Client: The surface in question belongs to a nucleotidyltransferase domain-containing protein from bacteria. It combines a helix carrying several arginines, strands with exposed aspartates, and a greasy patch beside a short loop. The binder is a nanobody, and both chains are numbered sequentially from their first residue.
Target sequence: MRREPVALEAISPELLNEVRDTIVKHIAPDRIILFGSATRREEVAPHDIDLYIVKSGLADRREAERRIEQLFEGRLFALDILVSTPEQVDRSLKAGNSFLAQEVLGKGRILYERTEQPI
Starting nanobody: QVQLQESGGGLVQAGGSLRLSCAASGSISRIYFMGWYRQAPGKEREFVAGISFRGSTDYADSVKGRFTISRDNAKNTVYLQMNSLKPEDTAVYYCAVSEDFGDPPYYRNGGEIDYWGQGTQVTVSS

Structure prediction before any mutation:
Amino acid sequence: MRREPVALEAISPELLNEVRDTIVKHIAPDRIILFGSATRREEVAPHDIDLYIVKSGLADRREAERRIEQLFEGRLFALDILVSTPEQVDRSLKAGNSFLAQEVLGKGRILYERTEQPI
Amino acid sequence: QVQLQESGGGLVQAGGSLRLSCAASGSISRIYFMGWYRQAPGKEREFVAGISFRGSTDYADSVKGRFTISRDNAKNTVYLQMNSLKPEDTAVYYCAVSEDFGDPPYYRNGGEIDYWGQGTQVTVSS
Repeated sequence: MRREPVALEAISPELLNEVRDTIVKHIAPDRIILFGSATRREEVAPHDIDLYIVKSGLADRREAERRIEQLFEGRLFALDILVSTPEQVDRSLKAGNSFLAQEVLGKGRILYERTEQPI
Repeated sequence: QVQLQESGGGLVQAGGSLRLSCAASGSISRIYFMGWYRQAPGKEREFVAGISFRGSTDYADSVKGRFTISRDNAKNTVYLQMNSLKPEDTAVYYCAVSEDFGDPPYYRNGGEIDYWGQGTQVTVSS
């Protein structure tokens, strides 16, 4: 995470779309979920993008997080990335991760989801 | 990587108090859970207390009302205030950090811990 900057600005739909598209292009995730303050209607002006990314086939989710952060090096907005495989999501839910269940999966906003296609 | 520096253990008489500290260094933006586990001789490591980045806490039943966990996010440091210590509290206490999102019950129930401290001995004499 780079400490930037000149000023933190409110998160725009255009910025969210750009971030989503960049991650999809370079990472090919299964899902991208926005959570945290950027999803709420409260008086707090959001200036952080918090993303939960699901991607199959990862051996090292922390390295994937660092690689994604590197795609946005030099950015003028705060970005927090957490990556999990579908198996890690399942284990986390079975272990009772109420934050994941409620704040991410329940209240979060899906920015991208790979669609199953007919054969 | 996150590195953990523990301090504050020692020998104390029953009824006494100790304060443990654990400072984490490294990637600050990814420390969502900090907590304490302990292992007595011949027993498995067990959860003692945990605190999320947002301040939500959880405690093992055996320490509720006696131990207080707190956290300084600016310093990435977790503290365990241990009051009314009993001989049964004698153990090696381990700092634990997770980069996985969750509330403390998740971590107590087997949630993923990414980093462990080296342990600090707490000995409570009768």
What does the nanobody have to work with?

Consultant: On the target, R61, R62, E65 and R66 supply a charged helix, D48, D50 and D80 an acidic area, and F35, Y52, L82, F99 and V104 a greasy one. The starting design has no confidently predicted placement there. Both the structures and the verdicts on binding are computed, coming from how a structure prediction model scores each interface, and nothing here is measured.

Client: Trial 1 makes three swaps in the binder: R to D at position 30 in CDR1, and D to Y at position 100 and F to L at position 101, both in CDR3. What did the old residues touch, and what happens?

Consultant: Their contacts can't be read, because the starting pose is too uncertain. The trio is predicted to weaken binding, so the start remains the running best. The new pose is equally unclear. Two charged side chains change at once, which may matter on so charged a surface, but no contact shows it.

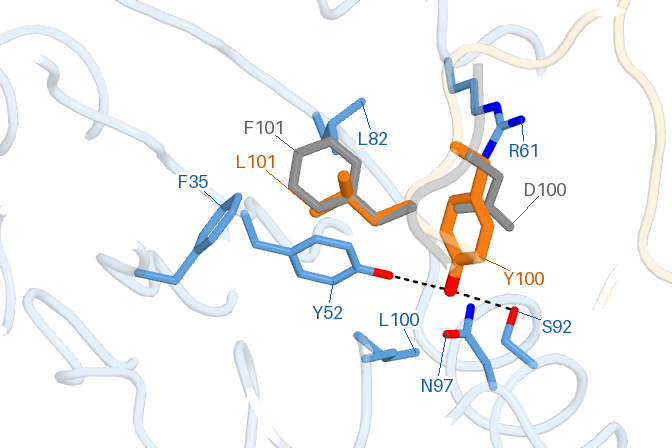
F101L and D100Y in close-up, with old side chains gray, new ones orange and target residues blue, including F35, Y52, R61 and L82. Throughout, dashed lines are the polar contacts of just the one model drawn; a bond that most other predictions lack is treated as absent in the text.

Client: Trial 2 returns to the start and swaps Y to T at position 32 in CDR1, D to E at position 100 and Y to K at position 106 in CDR3. Again, the old contacts are unknown. Where does it land?

Consultant: It ranks lower than the running best, which doesn't change. No trustworthy contacts appear afterwards either. Two aromatic side chains disappear while the acid at 100 stays an acid, so the lost aromatics are the likelier cost, though the trial can't separate them.

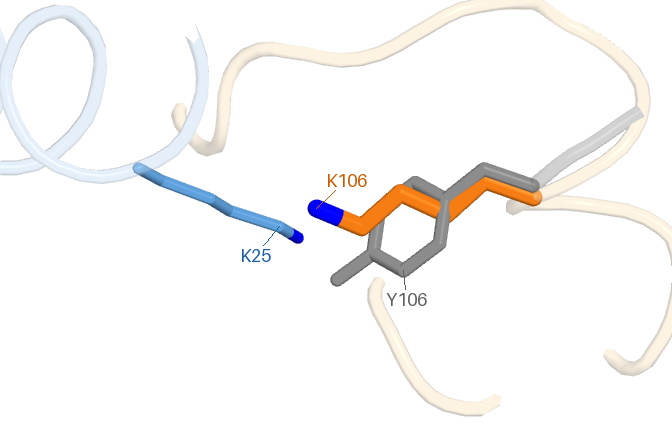
Y106K in close-up, the old binder laid onto the new pose, with target residue K25 drawn.

Client: Trial 3 is a single swap in CDR3, E to Q at position 99, with the old contacts still unreadable. Does removing that negative charge matter?

Consultant: Predicted affinity rises, and this design becomes the running best. Q99 now hydrogen-bonds to the target's R62 and packs against it. An amide can do that, but a glutamate should also suit an arginine, so the contacts don't really explain the gain.

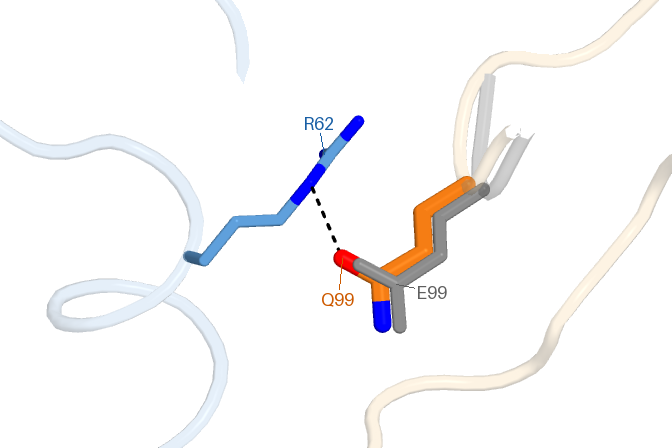
E99Q in close-up beside the target's R62.

Client: Trial 4 builds on that with R to K at position 54 in CDR2, F to L at position 101 and D to N at position 103. Before the swaps, R54 only grazes the target's F99, and D103 lightly meets S98 and F99. F101 sits against F35, Y52, L82, F99 and V104, with its backbone hydrogen-bonded to N97. What follows?

Consultant: The trio is predicted to be beneficial and is carried forward. L101 keeps every contact F101 had, N103 rests more firmly on F99, and K54 has no lasting contact. Leucine is evidently greasy enough for its patch, but the gain can't be assigned to any one swap.

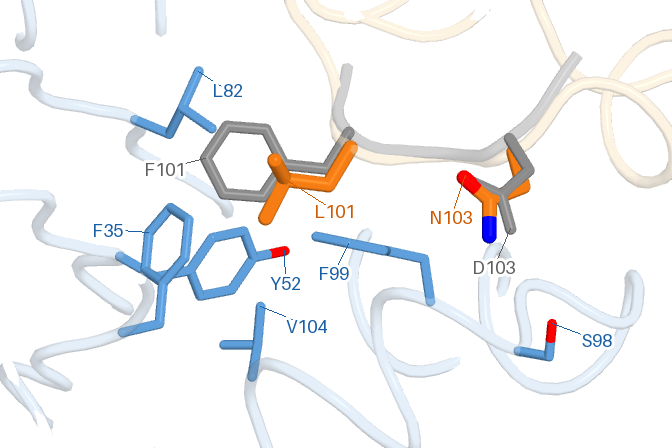
F101L and D103N in close-up, with target residues including F35, Y52, L82 and F99.

Client: Trial 5 takes the new running best and swaps R to L at position 30. That arginine forms salt bridges with the target's D48, D50 and D80, and also packs on D80. Can leucine stand in?

Consultant: Computed binding goes down, and the running best holds. L30 still lies against D80, but the salt bridges are gone. The likely reason is simple: leucine has no charge to offer three aspartates, and no other residue is seen taking over.

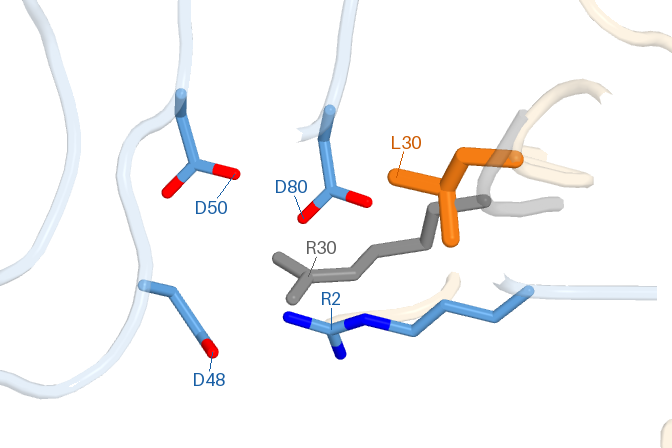
R30L in close-up, with the target's D48, D50 and D80 among the residues drawn.

Client: Trial 6 swaps F to R at position 53 in CDR2, N to D at position 103 and Y to H at position 106. F53 has no lasting contact, N103 packs on F99, and Y106 hydrogen-bonds to S92 while resting on A95 and N97. How does the set fare?

Consultant: It is predicted to be deleterious, so it is dropped. R53 gains a salt bridge with D80 and D103 stays on F99, but H106 keeps only N97. Nearby, R30 trades its D80 salt bridge for one with E69, packs on I81 and hydrogen-bonds to that residue's backbone, while I28 leaves R66. The new arginine may partly replace an old charge pairing instead of adding to it.

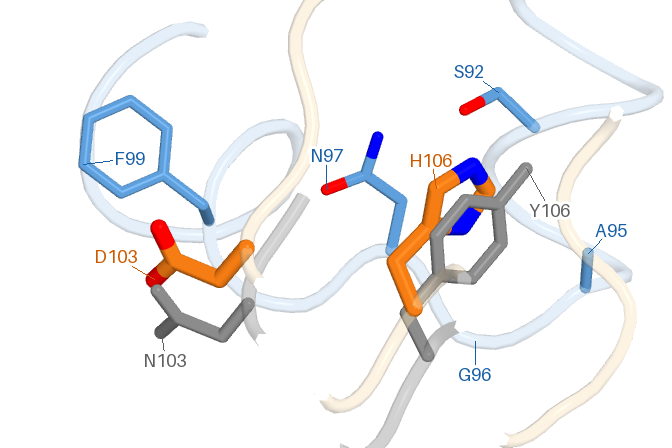
Y106H and N103D in close-up, with the target's S92, A95, G96, N97 and F99.

Client: Trial 7 keeps two of those swaps, N to D at 103 and Y to H at 106, but pairs them with R to L at 30 and leaves F53 alone. The old contacts are R30 with the three aspartates, N103 with F99, and Y106 with S92, A95 and N97. Better or worse?

Consultant: Predicted affinity falls steeply, and the running best stands. The pose is no longer confident, so the new contacts can't be named. Giving up the arginine's charge is a plausible part of the loss, but the trio doesn't isolate it.

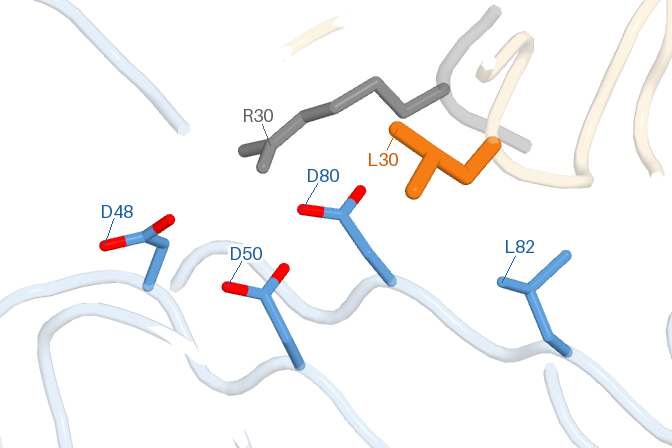
R30L in close-up, with the target's D48, D50, D80 and L82.

Client: Trial 8 swaps G to R at position 55 in CDR2, Q to E at 99 and L to F at 101. G55 has no steady contact, Q99 lightly meets R62 and L82, and L101 fills the greasy patch with its backbone bonded to N97. What does the model make of it?

Consultant: It ranks far lower, without a confident pose. Two of the swaps restore starting residues, and trial 3 already favored Q over E at 99. The large new charge at 55 may add to the trouble, but that is untested by itself.

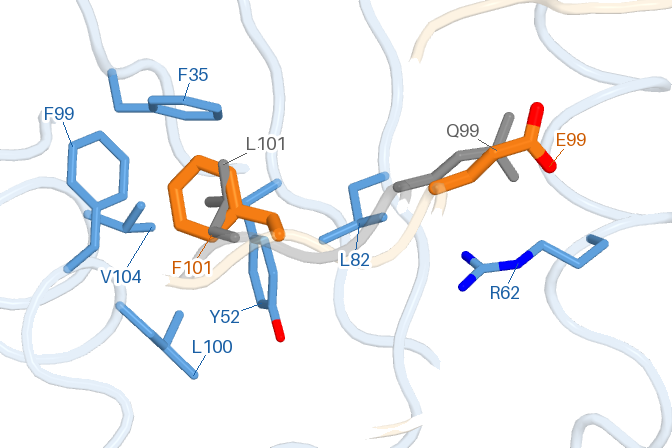
L101F and Q99E in close-up, with target residues including F35, Y52, R62 and F99.

Client: Trial 9 tests Y to H at position 106 alone. The tyrosine is the one bonded to S92 and packed on A95 and N97. Is a smaller ring enough?

Consultant: Apparently not: the swap is predicted to weaken binding severely, and the confident placement disappears. Histidine is smaller and more polar, so it probably covers this spot less well. Trial 6 fell less with the same swap, so the penalty seems to depend on its neighbors.

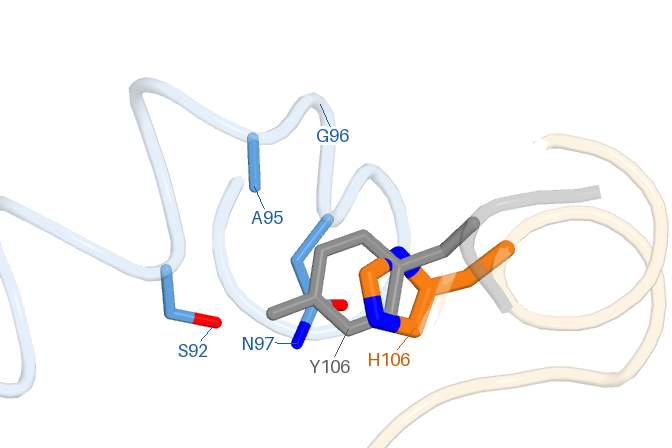
Y106H in close-up, with the target's S92, A95, G96 and N97.

Client: Trial 10 changes three CDR3 positions: L to S at 101, N to H at 103 and Y to I at 106. Those residues hold the greasy patch, F99, and the S92 to N97 stretch respectively. What is the verdict?

Consultant: Computed binding drops sharply, no clear pose remains, and the running best is kept. Serine is small and polar, a poor match for a greasy patch, which may account for some of the loss. The share of each swap is unknown.

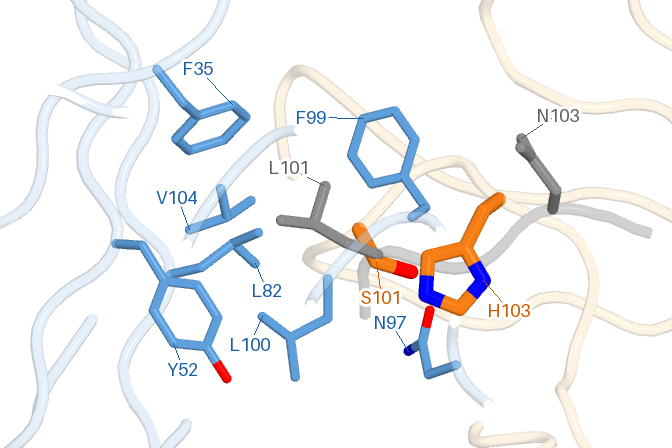
L101S and N103H in close-up, laid onto the earlier design's pose, with target residues including F35, Y52, L82 and F99.

Client: Trial 11 pairs two CDR1 swaps, S to E at position 29 and R to Q at position 30, with Y to H at 106. S29 brushes E65 and I81, R30 holds the aspartates, and Y106 has its usual contacts. Does it hold together?

Consultant: No, it is predicted to be strongly deleterious, again with no reliable pose. Y106H alone already costs that much, so this trial says little about the other two. An acid at 29 would, however, be expected to sit poorly near the target's E65.

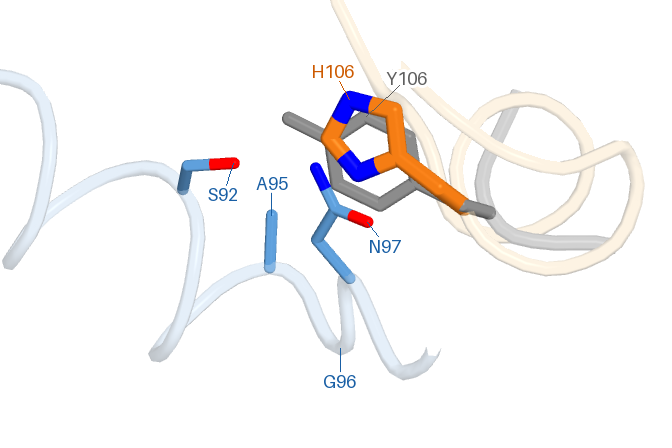
Y106H in close-up, from the trial that also changes positions 29 and 30, with the target's S92, A95, G96 and N97.

Client: Trial 12 is one swap, G to R at position 102 in CDR3. The glycine only brushes the target's N97 and F99. Is there room for more?

Consultant: The prediction suggests there isn't. The design ranks far lower, its placement becomes uncertain, and the running best is untouched. Glycine has no side chain, so a long, charged one probably crowds this part of the loop.

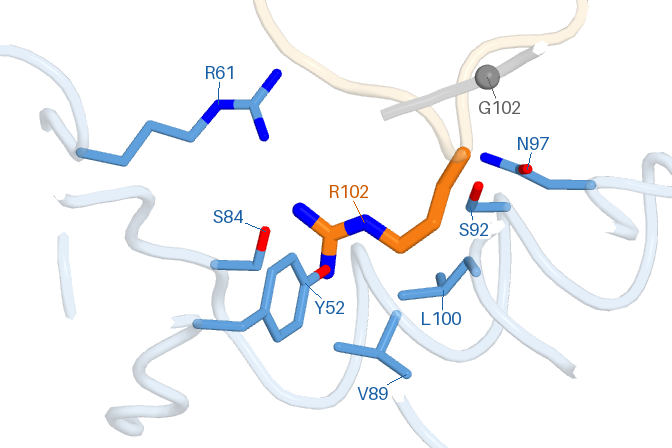
G102R in close-up, laid onto the earlier design's pose, with target residues including Y52, R61, S92 and N97.

Client: Trial 13 swaps S to Y at position 29, where the serine has only slight contact with E65 and I81. Does a larger side chain earn its place?

Consultant: Predicted affinity falls, even though Y29 packs on E69 and I81 and hydrogen-bonds to the backbone of I81. Y106 also gains packing on S92. Meanwhile I28 loses R66 and L101 loses V104, so the bulk at 29 may gain its contacts at its neighbors' expense.

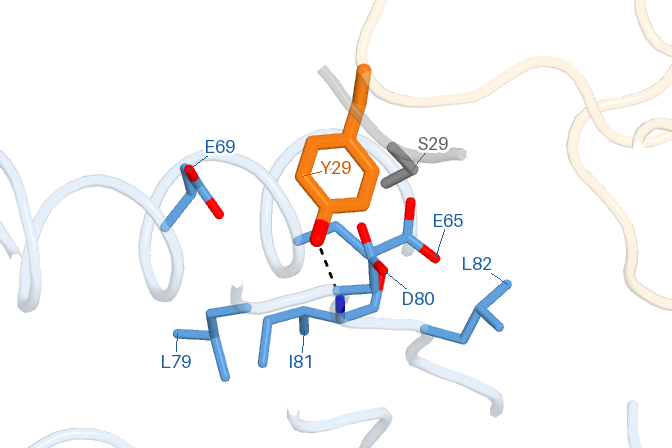
S29Y in close-up, with target residues including E65, E69, D80 and I81.

Client: Trial 14 swaps Y to L at position 32, a CDR1 tyrosine that packs on the target's L82. Is any greasy residue good enough?

Consultant: Leucine is predicted to be worse, and the swap isn't kept. L32 still packs on L82, but the binder's pose shifts: I28 loses R66, L101 loses V104, and Y106 loses its hydrogen bond to S92. The smaller side chain may support the placement less well.

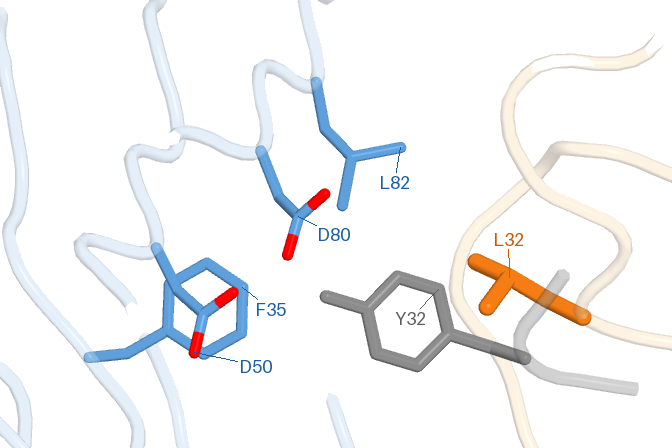
Y32L in close-up, with the target's F35, D50, D80 and L82.

Client: Trial 15 goes back to position 99 with Q to W. The glutamine is now in only light contact with R62 and L82. Would a big aromatic grip better?

Consultant: Binding is predicted to weaken by a wide margin. W99 does pack on R62, and the binder's D114 picks up a salt bridge with R61, so the contacts don't explain the fall. Tryptophan's bulk is a possible culprit.

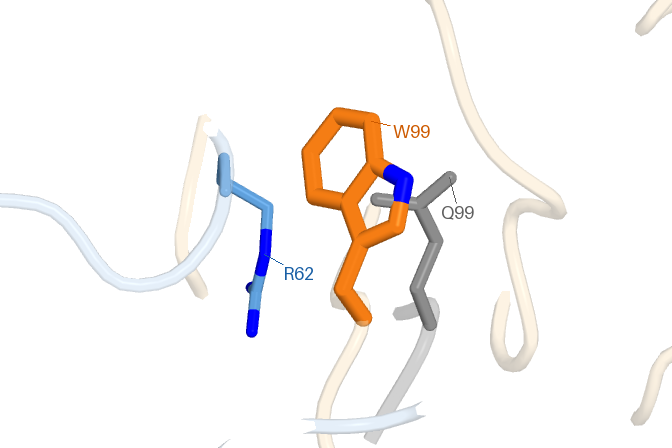
Q99W in close-up beside the target's R62.

Client: Trial 16 combines R to L at 30, F to R at 53 and N to D at 103. R30 holds D48, D50 and D80, F53 has no steady contact, and N103 packs on F99. What does this combination do?

Consultant: It is predicted to strengthen binding greatly, and it becomes the running best. The pose shifts. L30 packs on D80, R53 packs on D80 and forms a salt bridge with it, and K54 now reaches D48, D50 and D80 with salt bridges of its own. D103 stays on F99, while Y106 loses its bond to S92. Positive charge from CDR2 probably makes up for the missing arginine at 30, which trial 5 lacked, but the three swaps can't be credited separately.

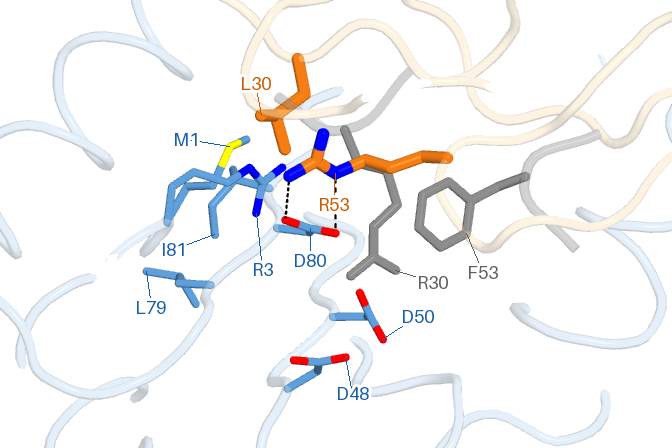
R30L and F53R in close-up, with target residues including D48, D50, D80 and I81.

Client: Trial 17 starts from there and swaps Y to R at position 106. The tyrosine now packs on A95, G96 and N97. Can an arginine do its job?

Consultant: It ranks far lower, so the swap is rejected. R106 hydrogen-bonds to the backbone of A95 and packs on N97, and D103 gains a hydrogen bond to S98. Even so, the aromatic packing on A95 and G96 is lost, which is the likely cost.

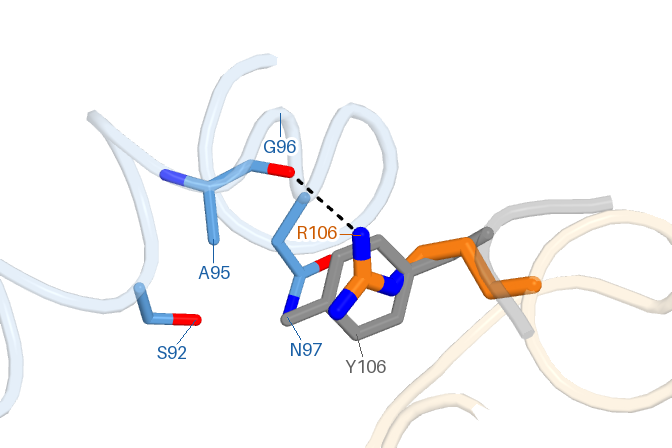
Y106R in close-up, with the target's S92, A95, G96 and N97.

Client: Which design comes out on top overall, and what does it look like?

Consultant: The one from trial 16, which is predicted to bind far better than the start. It differs by L30, R53, K54, Q99 and L101; position 103 is back to its original D. Its predicted interface is only moderately confident.
Final nanobody: QVQLQESGGGLVQAGGSLRLSCAASGSISLIYFMGWYRQAPGKEREFVAGISRKGSTDYADSVKGRFTISRDNAKNTVYLQMNSLKPEDTAVYYCAVSQDLGDPPYYRNGGEIDYWGQGTQVTVSS

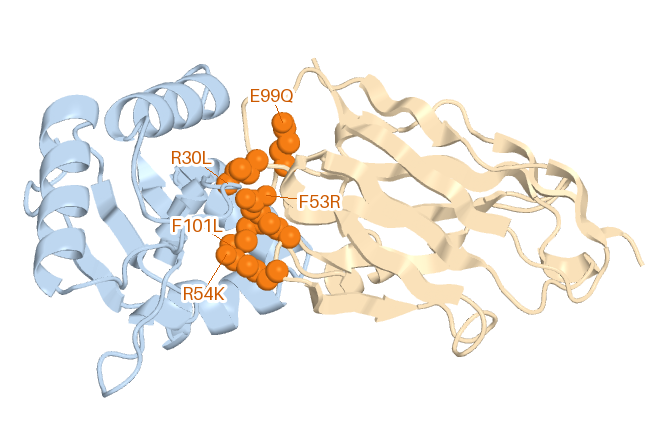
The whole final complex, with the target pale blue, the binder pale orange and the side chains that differ from the start as orange spheres.

Client: So what does this target want from a binder?

Consultant: The predictions favor positive charge facing D48, D50 and D80. In the final design, R53 and K54 in CDR2 provide it, with leucine at 30. Losing R30 without that support is predicted to hurt.

Position 101 needs a greasy side chain for F35, Y52, L82, F99 and V104. Leucine serves well, while serine appears only in a losing trio. Position 106 wants tyrosine against A95, G96 and N97: histidine and arginine each fail alone, and lysine and isoleucine fail in company.

Near the arginines, glutamine at 99 is favored over glutamate and tryptophan, and in the final model it hydrogen-bonds to R62. D100 forms salt bridges with R61 and R62, so an acid makes sense there, although its replacements were never tested alone. At 103, both aspartate and asparagine pack on F99, and the choice stays open.

What to avoid is bulk where the loops are tight: keep glycine at 102 and a small residue at 29, where S29 hydrogen-bonds to E65 in the final model. Tyrosine at 32 is also worth keeping. All of this is what the predictions favor, and whether any of these designs really binds is unknown.